Q: The target is large ribosomal subunit protein bL9 from the Parcubacteria group, possibly just one domain of it, and the design is a 70-residue minibinder.

Target: MQVILLKDVDKVGKKFEVKEVKDGYARNFLFPQGLAKQATKEAITWLETQKEIEEKKAEESLKKIQDVASAVDDQEVVIQVQVGGEDQLFESVTSQKISDKLKELGFDIKKSQIELSQPIKETGEFPVKIKFEHNLEAEIKVIVSKTETA

Starting design: SPSEREKRKEIRQLLRNALELKGGEEPFEKLMRSYMEGDLEAFVRYLEERGDEGSLKLAEQVKEFIKKFQ

Backbone model:
Amino acid sequence: MQVILLKDVDKVGKKFEVKEVKDGYARNFLFPQGLAKQATKEAITWLETQKEIEEKKAEESLKKIQDVASAVDDQEVVIQVQVGGEDQLFESVTSQKISDKLKELGFDIKKSQIELSQPIKETGEFPVKIKFEHNLEAEIKVIVSKTETA
Amino acid sequence: SPSEREKRKEIRQLLRNALELKGGEEPFEKLMRSYMEGDLEAFVRYLEERGDEGSLKLAEQVKEFIKKFQ
Repeated sequence: MQVILLKDVDKVGKKFEVKEVKDGYARNFLFPQGLAKQATKEAITWLETQKEIEEKKAEESLKKIQDVASAVDDQEVVIQVQVGGEDQLFESVTSQKISDKLKELGFDIKKSQIELSQPIKETGEFPVKIKFEHNLEAEIKVIVSKTETA
Repeated sequence: SPSEREKRKEIRQLLRNALELKGGEEPFEKLMRSYMEGDLEAFVRYLEERGDEGSLKLAEQVKEFIKKFQ
């Protein structure tokens, strides 16, 4: 019988593939475990609609991720900090502080996306990578400068 | 670096072009995988096998990318 796979099944096929299988295999293994359903006309129509919906969602998601990555790439992020004696920063610049500053600039970037091995503890210009889904990356320039009241 | 910045910008443009192909998620993911594995020639062959005008145009763009950042 023909079945629609509802999940990836080793040595049978991938989610949403229509496969010919032995009737006993479908009835005794695939259907009871929710791994497939019978490929009736109604089920095939449902499948075609689900594929279109999922394809459009995936394409829209990827496009949004690319647009954000392109928009944030090469942004200059200025963070003013107070310094103590000998030009030591009163507080270090963390991924959270960079995330908060990016949010002020209109970019919703979580601190987990910011590749920073340790907090920035000095003034200067620092290239910082931002990670996105699907291995997309951007790089910003974090400019750490003294406040005027230091 | 400046060369890495140019490379990032160009790969993102290629990814946009791949996503605009029919069923664009698959070309997008294959491009990204081939780029990460250092085998963009495999992706060119994939596009040439698709054979449609958009895929062949993108294949030429990827070939130019390979020459530029070899």

How does the design sit?

A: On the binder's first helix, Arg5, Arg8, Lys9 and Arg12 face an acidic patch made of the target's Asp73, Asp74 and Glu139. Further along, Arg16 and Leu19 lie against the target helix carrying Leu62, Gln66 and Ser70. From the binder's second helix, Phe28 reaches the target's Leu62, Gln66, His134 and Leu136. All structures and outcomes here are computed predictions, with no binding measured.

Q: Taking the starting design as the template, is the binder swap Arg16Phe predicted to make it less effective at binding?

A: Yes, less effective. Arg16, on the first helix, hydrogen-bonds to the target's Ser70 and the backbone at Gln66. A bulky, nonpolar ring may suit that polar spot poorly, though the candidate has no reliable placement to show it.

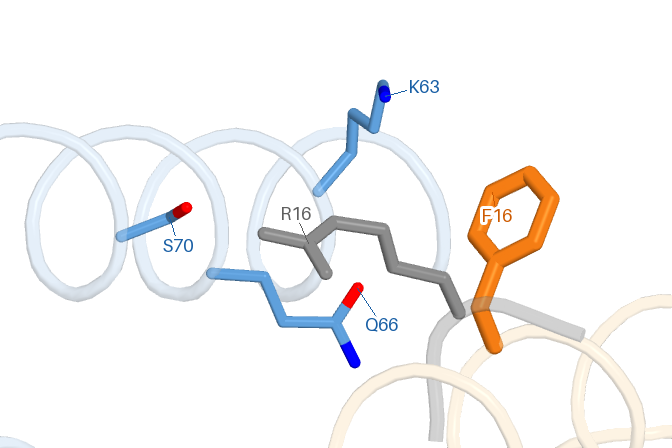
Arg16Phe near the target's Lys63, Gln66 and Ser70, with the old side chain gray, the new one orange and target residues blue. These views use one predicted model apiece and draw its polar contacts as dashes; the text follows the consensus of the predictions, so the two can differ.

Q: How does Lys9Pro affect the predicted favourability of binding?

A: It goes down. Lys9 forms a salt bridge with the target's Asp74, and the candidate's position is uncertain. Proline removes the charge and tends to disrupt helices, so either effect could be responsible.

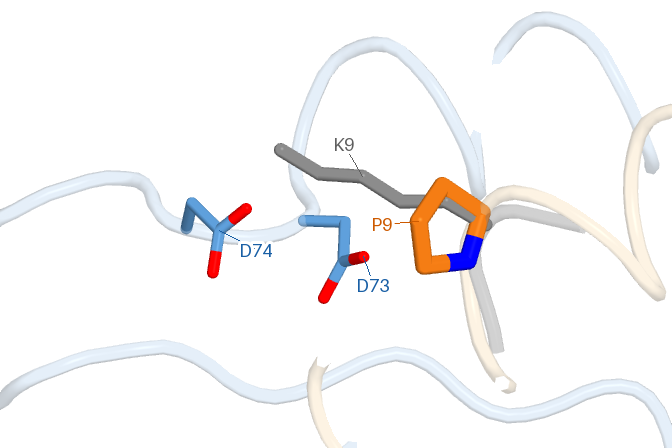
Lys9Pro overlaid on the template's pose, beside the target's Asp73 and Asp74.

Q: Is Arg8Lys a predicted gain, loss or neutral change?

A: A loss. Arg8 pairs with the target's Asp73, Asp74 and Glu139, while the lysine version has no convincing fit. The charge is unchanged, so arginine's broad, forked tip probably matters for spanning these acids.

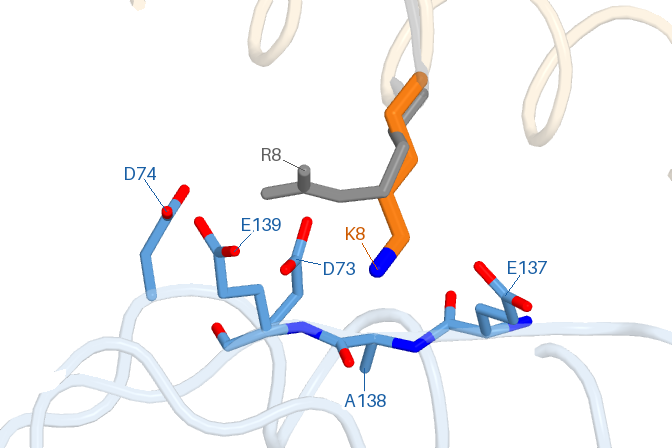
Arg8Lys overlaid on the template's pose, near the target's Asp73, Asp74 and Glu139.

Q: True or false: relative to the template, Arg12Phe is expected to favor binding.

A: True. Arg12 touches only the target's Asp73, forming a salt bridge. Phe12 rests against Ala69, Ser70, Asp73 and Leu136, with a backbone hydrogen bond to Gln66. Covering this partly nonpolar surface seems worth more than the charge pair. This candidate becomes the template.

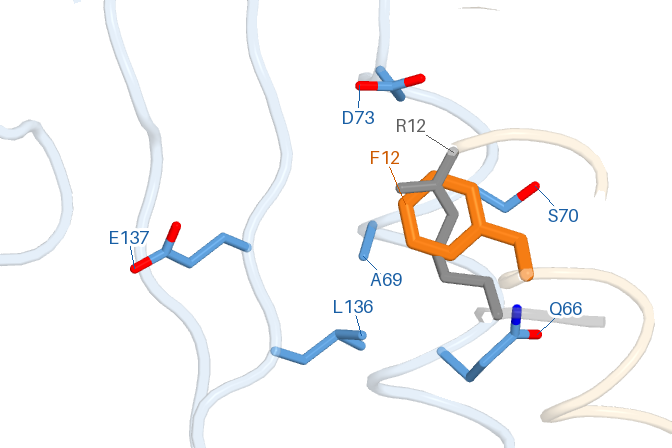
Arg12Phe among the target's Gln66, Ala69, Ser70, Asp73 and Leu136.

Q: Does Arg5Tyr make the modelled binding less effective?

A: Yes, much less. In the template, Arg5 lies near the start of the first helix and forms a salt bridge with the target's Asp74. Tyrosine cannot supply that charge, which may be why the candidate finds no dependable position.

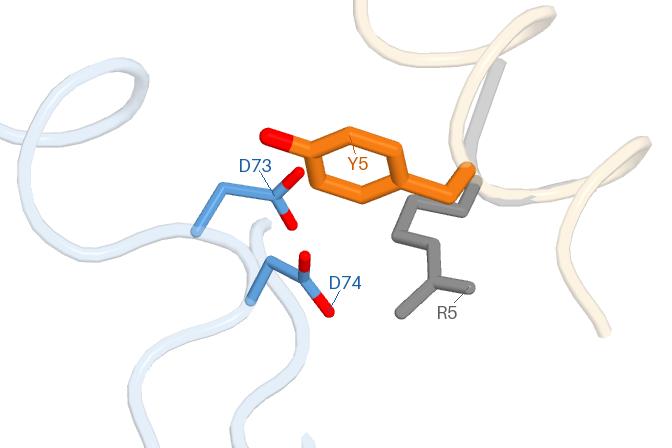
Arg5Tyr overlaid on the template's pose, beside the target's Asp73 and Asp74.

Q: What does Leu15Phe do to the computed favourability of binding?

A: It drops sharply. Leu15, on the first helix, only grazes the target's Gln66 and Leu136. The larger, rigid ring may crowd that space, but the candidate's placement is too uncertain to confirm a clash.

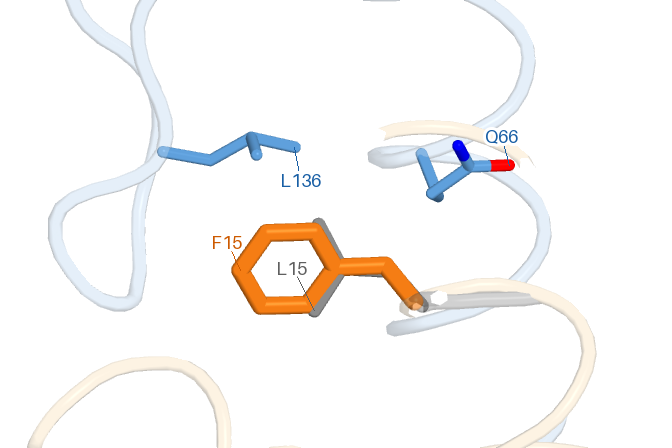
Leu15Phe overlaid on the template's pose, near the target's Gln66 and Leu136.

Q: With Phe12 now in place, how would you label Arg8Lys: predicted gain, loss or neutral?

A: A large loss. Here Arg8 bridges the target's Asp73 and Glu139, and lysine again leaves the complex poorly defined. In both settings, positive charge alone appears insufficient.

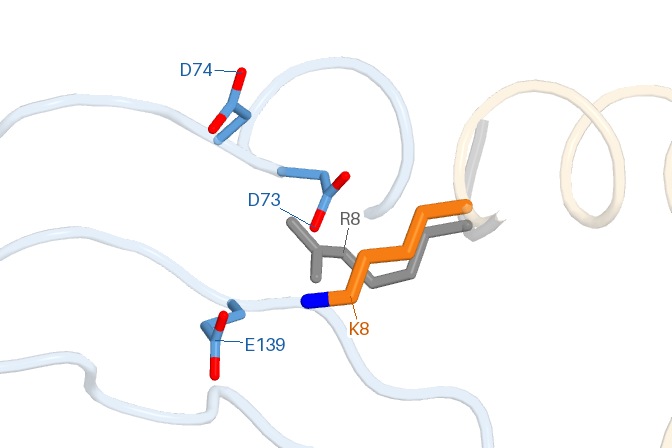
Arg8Lys overlaid on the Phe12 template's pose, near the target's Asp73, Asp74 and Glu139.

Q: True or false: the predictions favor Arg16Glu over the template.

A: False; they strongly disfavor it. Arg16 lies against the target's Gln66 and hydrogen-bonds to Ser70, whereas the candidate cannot be placed reliably. Glutamate would bring a negative charge near the target's Asp67, so repulsion is plausible.

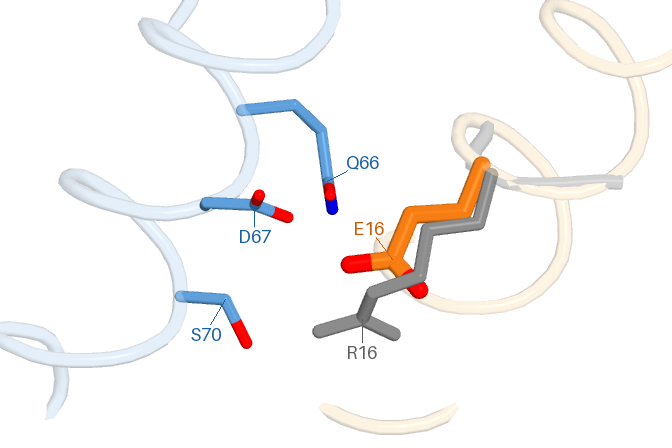
Arg16Glu overlaid on the template's pose, beside the target's Gln66, Asp67 and Ser70.

Q: Is Glu25Asp expected to weaken binding?

A: Yes, greatly. Glu25, on the second helix, leans on the target's Leu62; no trustworthy arrangement emerges with aspartate. The shorter side chain is less suited to helices and may hold its charge awkwardly near the target's Leu62 and Glu59.

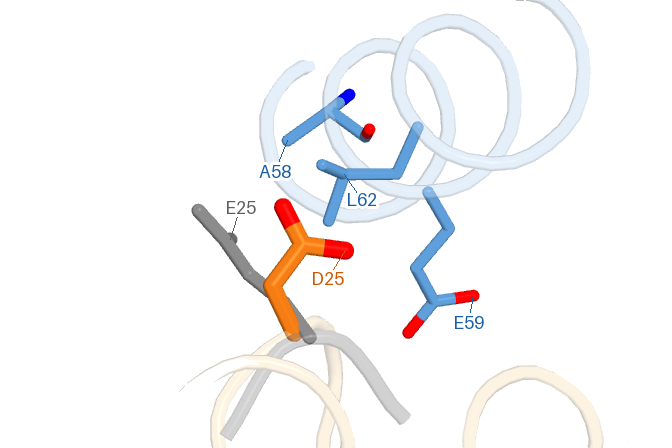
Glu25Asp overlaid on the template's pose, near the target's Ala58, Glu59 and Leu62.

Q: How does the predicted favourability respond to Phe12Ile?

A: It falls steeply. Phe12 spreads across the target's Ala69, Ser70, Asp73 and Leu136, and the isoleucine candidate has no settled position. Both residues are hydrophobic, so the ring's reach and flat shape probably count.

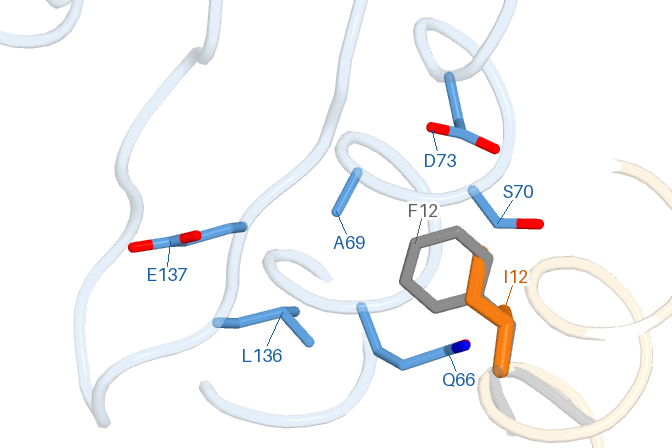
Phe12Ile overlaid on the template's pose, among the target's Ala69, Ser70, Asp73 and Leu136.

Q: Gain, loss or neutral for Arg16Gly, as modelled?

A: About neutral, so the template stays. Glycine gives up the hydrogen bond to the target's Ser70 and only brushes Gln66. Arginine's contacts therefore look dispensable, suggesting that phenylalanine and glutamate introduce problems of their own.

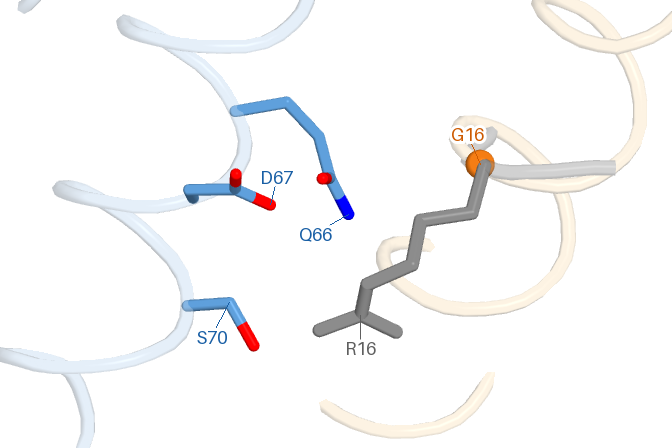
Arg16Gly beside the target's Gln66, Asp67 and Ser70.

Q: True or false: Glu29Gln should favor binding, according to the predictions.

A: False; binding is essentially unaffected. On the second helix, Glu29 hydrogen-bonds to the target's His134, which Gln29 hardly reaches. Meanwhile, the binder's Phe12 picks up contact with the target's Ala138. Either the changes offset each other or neither matters much, and the swap is not kept.

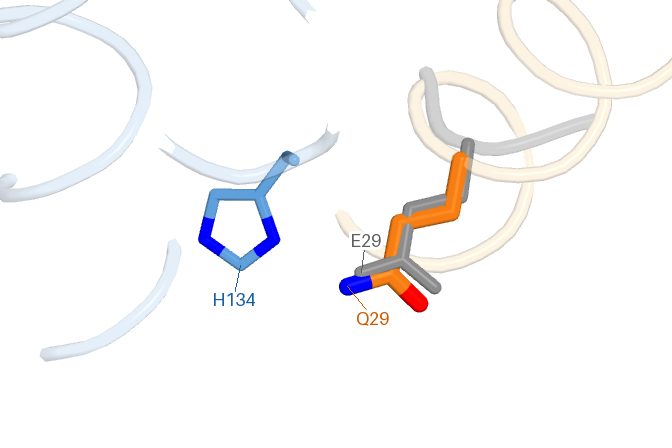
Glu29Gln beside the target's His134.

Q: Does Arg16Gln leave the binder less effective in the prediction?

A: Yes. Arg16's contacts with the target's Gln66 and Ser70 give way to an uncertain placement. Glutamine is polar and uncharged, and glycine is tolerated here, so the contacts do not explain this result.

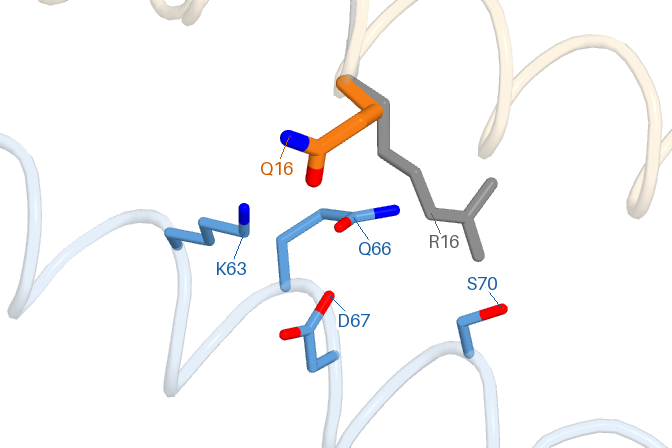
Arg16Gln near the target's Lys63, Gln66, Asp67 and Ser70.

Q: How is the expected favourability of binding affected by Glu25Arg?

A: It goes up. Glu25 meets only the target's Leu62, while Arg25 stretches along Leu62 and Ala58 to form a salt bridge with Glu55. The binder's Glu29 loses its hydrogen bond to the target's His134. Removing a negative charge near the target's Glu55 and Glu59 may be the benefit. This becomes the template.

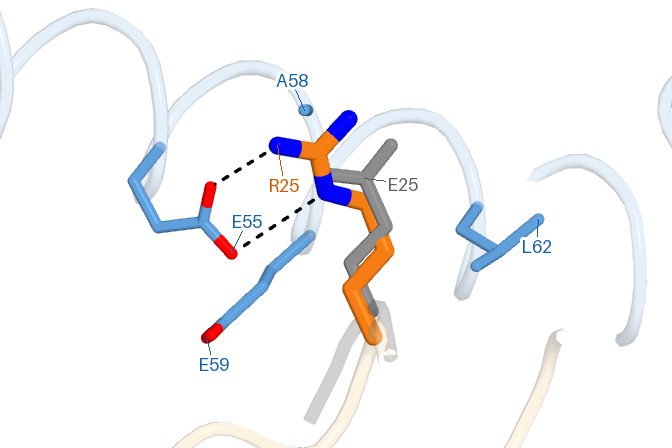
Glu25Arg alongside the target's Glu55, Ala58, Glu59 and Leu62.

Q: Would you label Arg25Ala a predicted gain, loss or neutral change?

A: Roughly neutral. Alanine loses the salt bridge to the target's Glu55 and just skims Ala58, Glu59 and Leu62, while the binder's Glu29 regains its bond to His134. This suggests that shedding the acid matters more than making the bridge, though the restored bond may compensate. Arg25 stays.

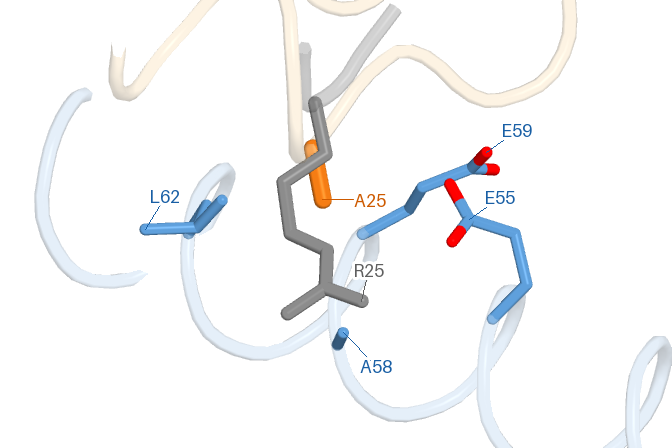
Arg25Ala alongside the target's Glu55, Ala58, Glu59 and Leu62.

Q: True or false: compared with the template, Arg25Phe is predicted to favor binding.

A: False; it disfavors binding. Phe25 keeps contact with the target's Ala58 and Leu62 but loses Glu55. Alanine manages without that salt bridge, so a rigid ring may simply be awkward beside this acidic stretch.

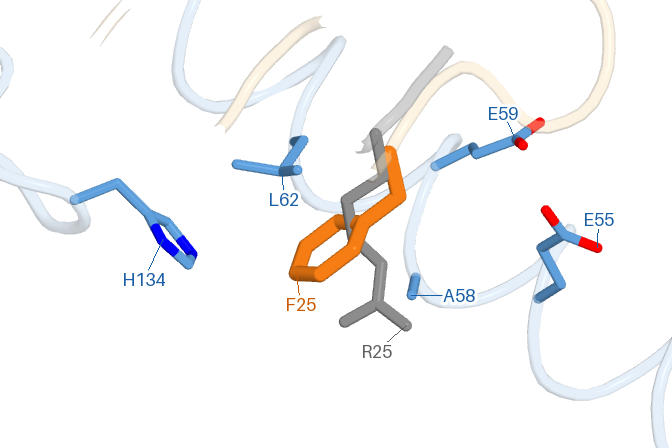
Arg25Phe near the target's Glu55, Ala58, Glu59, Leu62 and His134.

Q: Is Leu15Thr predicted to make the binder less effective?

A: No, far more effective. Where Leu15 makes only glancing contact, Thr15 hydrogen-bonds to the target's Gln66. Elsewhere, the binder's Arg8 gains a salt bridge with Asp74, Leu19 meets Gln66 and Phe28 meets His134, while Met32 leaves Asn135. A smaller, polar side chain may let the helices seat better, consistent with phenylalanine's poor showing here. The swap is kept.

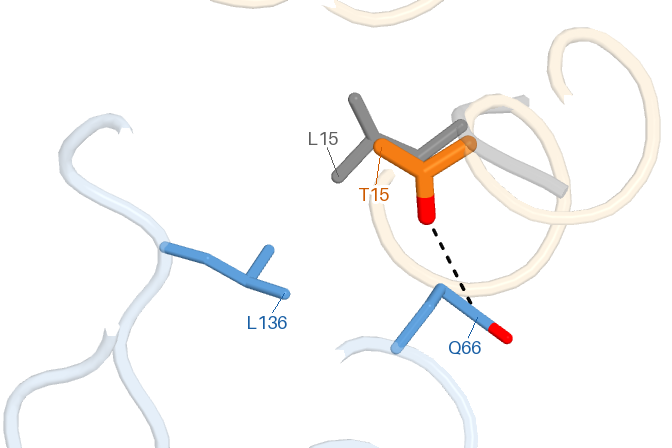
Leu15Thr near the target's Gln66 and Leu136.

Q: Which design comes out best overall?

A: The one carrying Arg12Phe + Leu15Thr + Glu25Arg. Its predicted binding is far better than the starting design's, and its interface is modelled with confidence.

Final design: SPSEREKRKEIFQLTRNALELKGGREPFEKLMRSYMEGDLEAFVRYLEERGDEGSLKLAEQVKEFIKKFQ

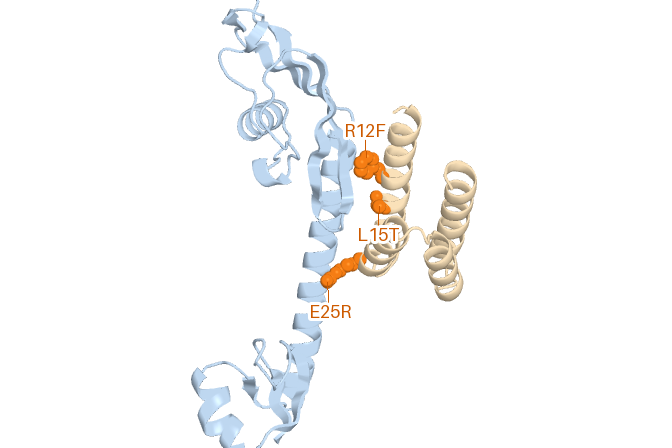
The whole final complex, with the target pale blue, the binder pale orange and side chains that differ from the start as orange spheres.

Q: What does this target want from a binder?

A: The predictions favor positive side chains at binder positions 5, 8 and 9, facing the target's Asp73, Asp74 and Glu139, with arginine specifically at 8. They favor phenylalanine at 12, over the target's Ala69, Ser70 and Leu136, and a small hydrogen-bonding residue, threonine, at 15 beside Gln66.

Position 16 does about equally well with arginine or glycine, 25 with arginine or alanine, and 29 with glutamate or glutamine. The binder's Leu19 and Phe28 cover the target's Leu62, Gly24 makes a backbone hydrogen bond to Glu59, and Met32 and Met36 rest on Leu136 and Asn135, though no swap tests these positions.

The predictions disfavor acids at 16 and 25, aromatic rings at 5, 15, 16 and 25, glutamine at 16 and proline at 9. They also disfavor the seemingly conservative choices of lysine at 8 and isoleucine at 12, where shape appears to matter alongside charge or hydrophobicity.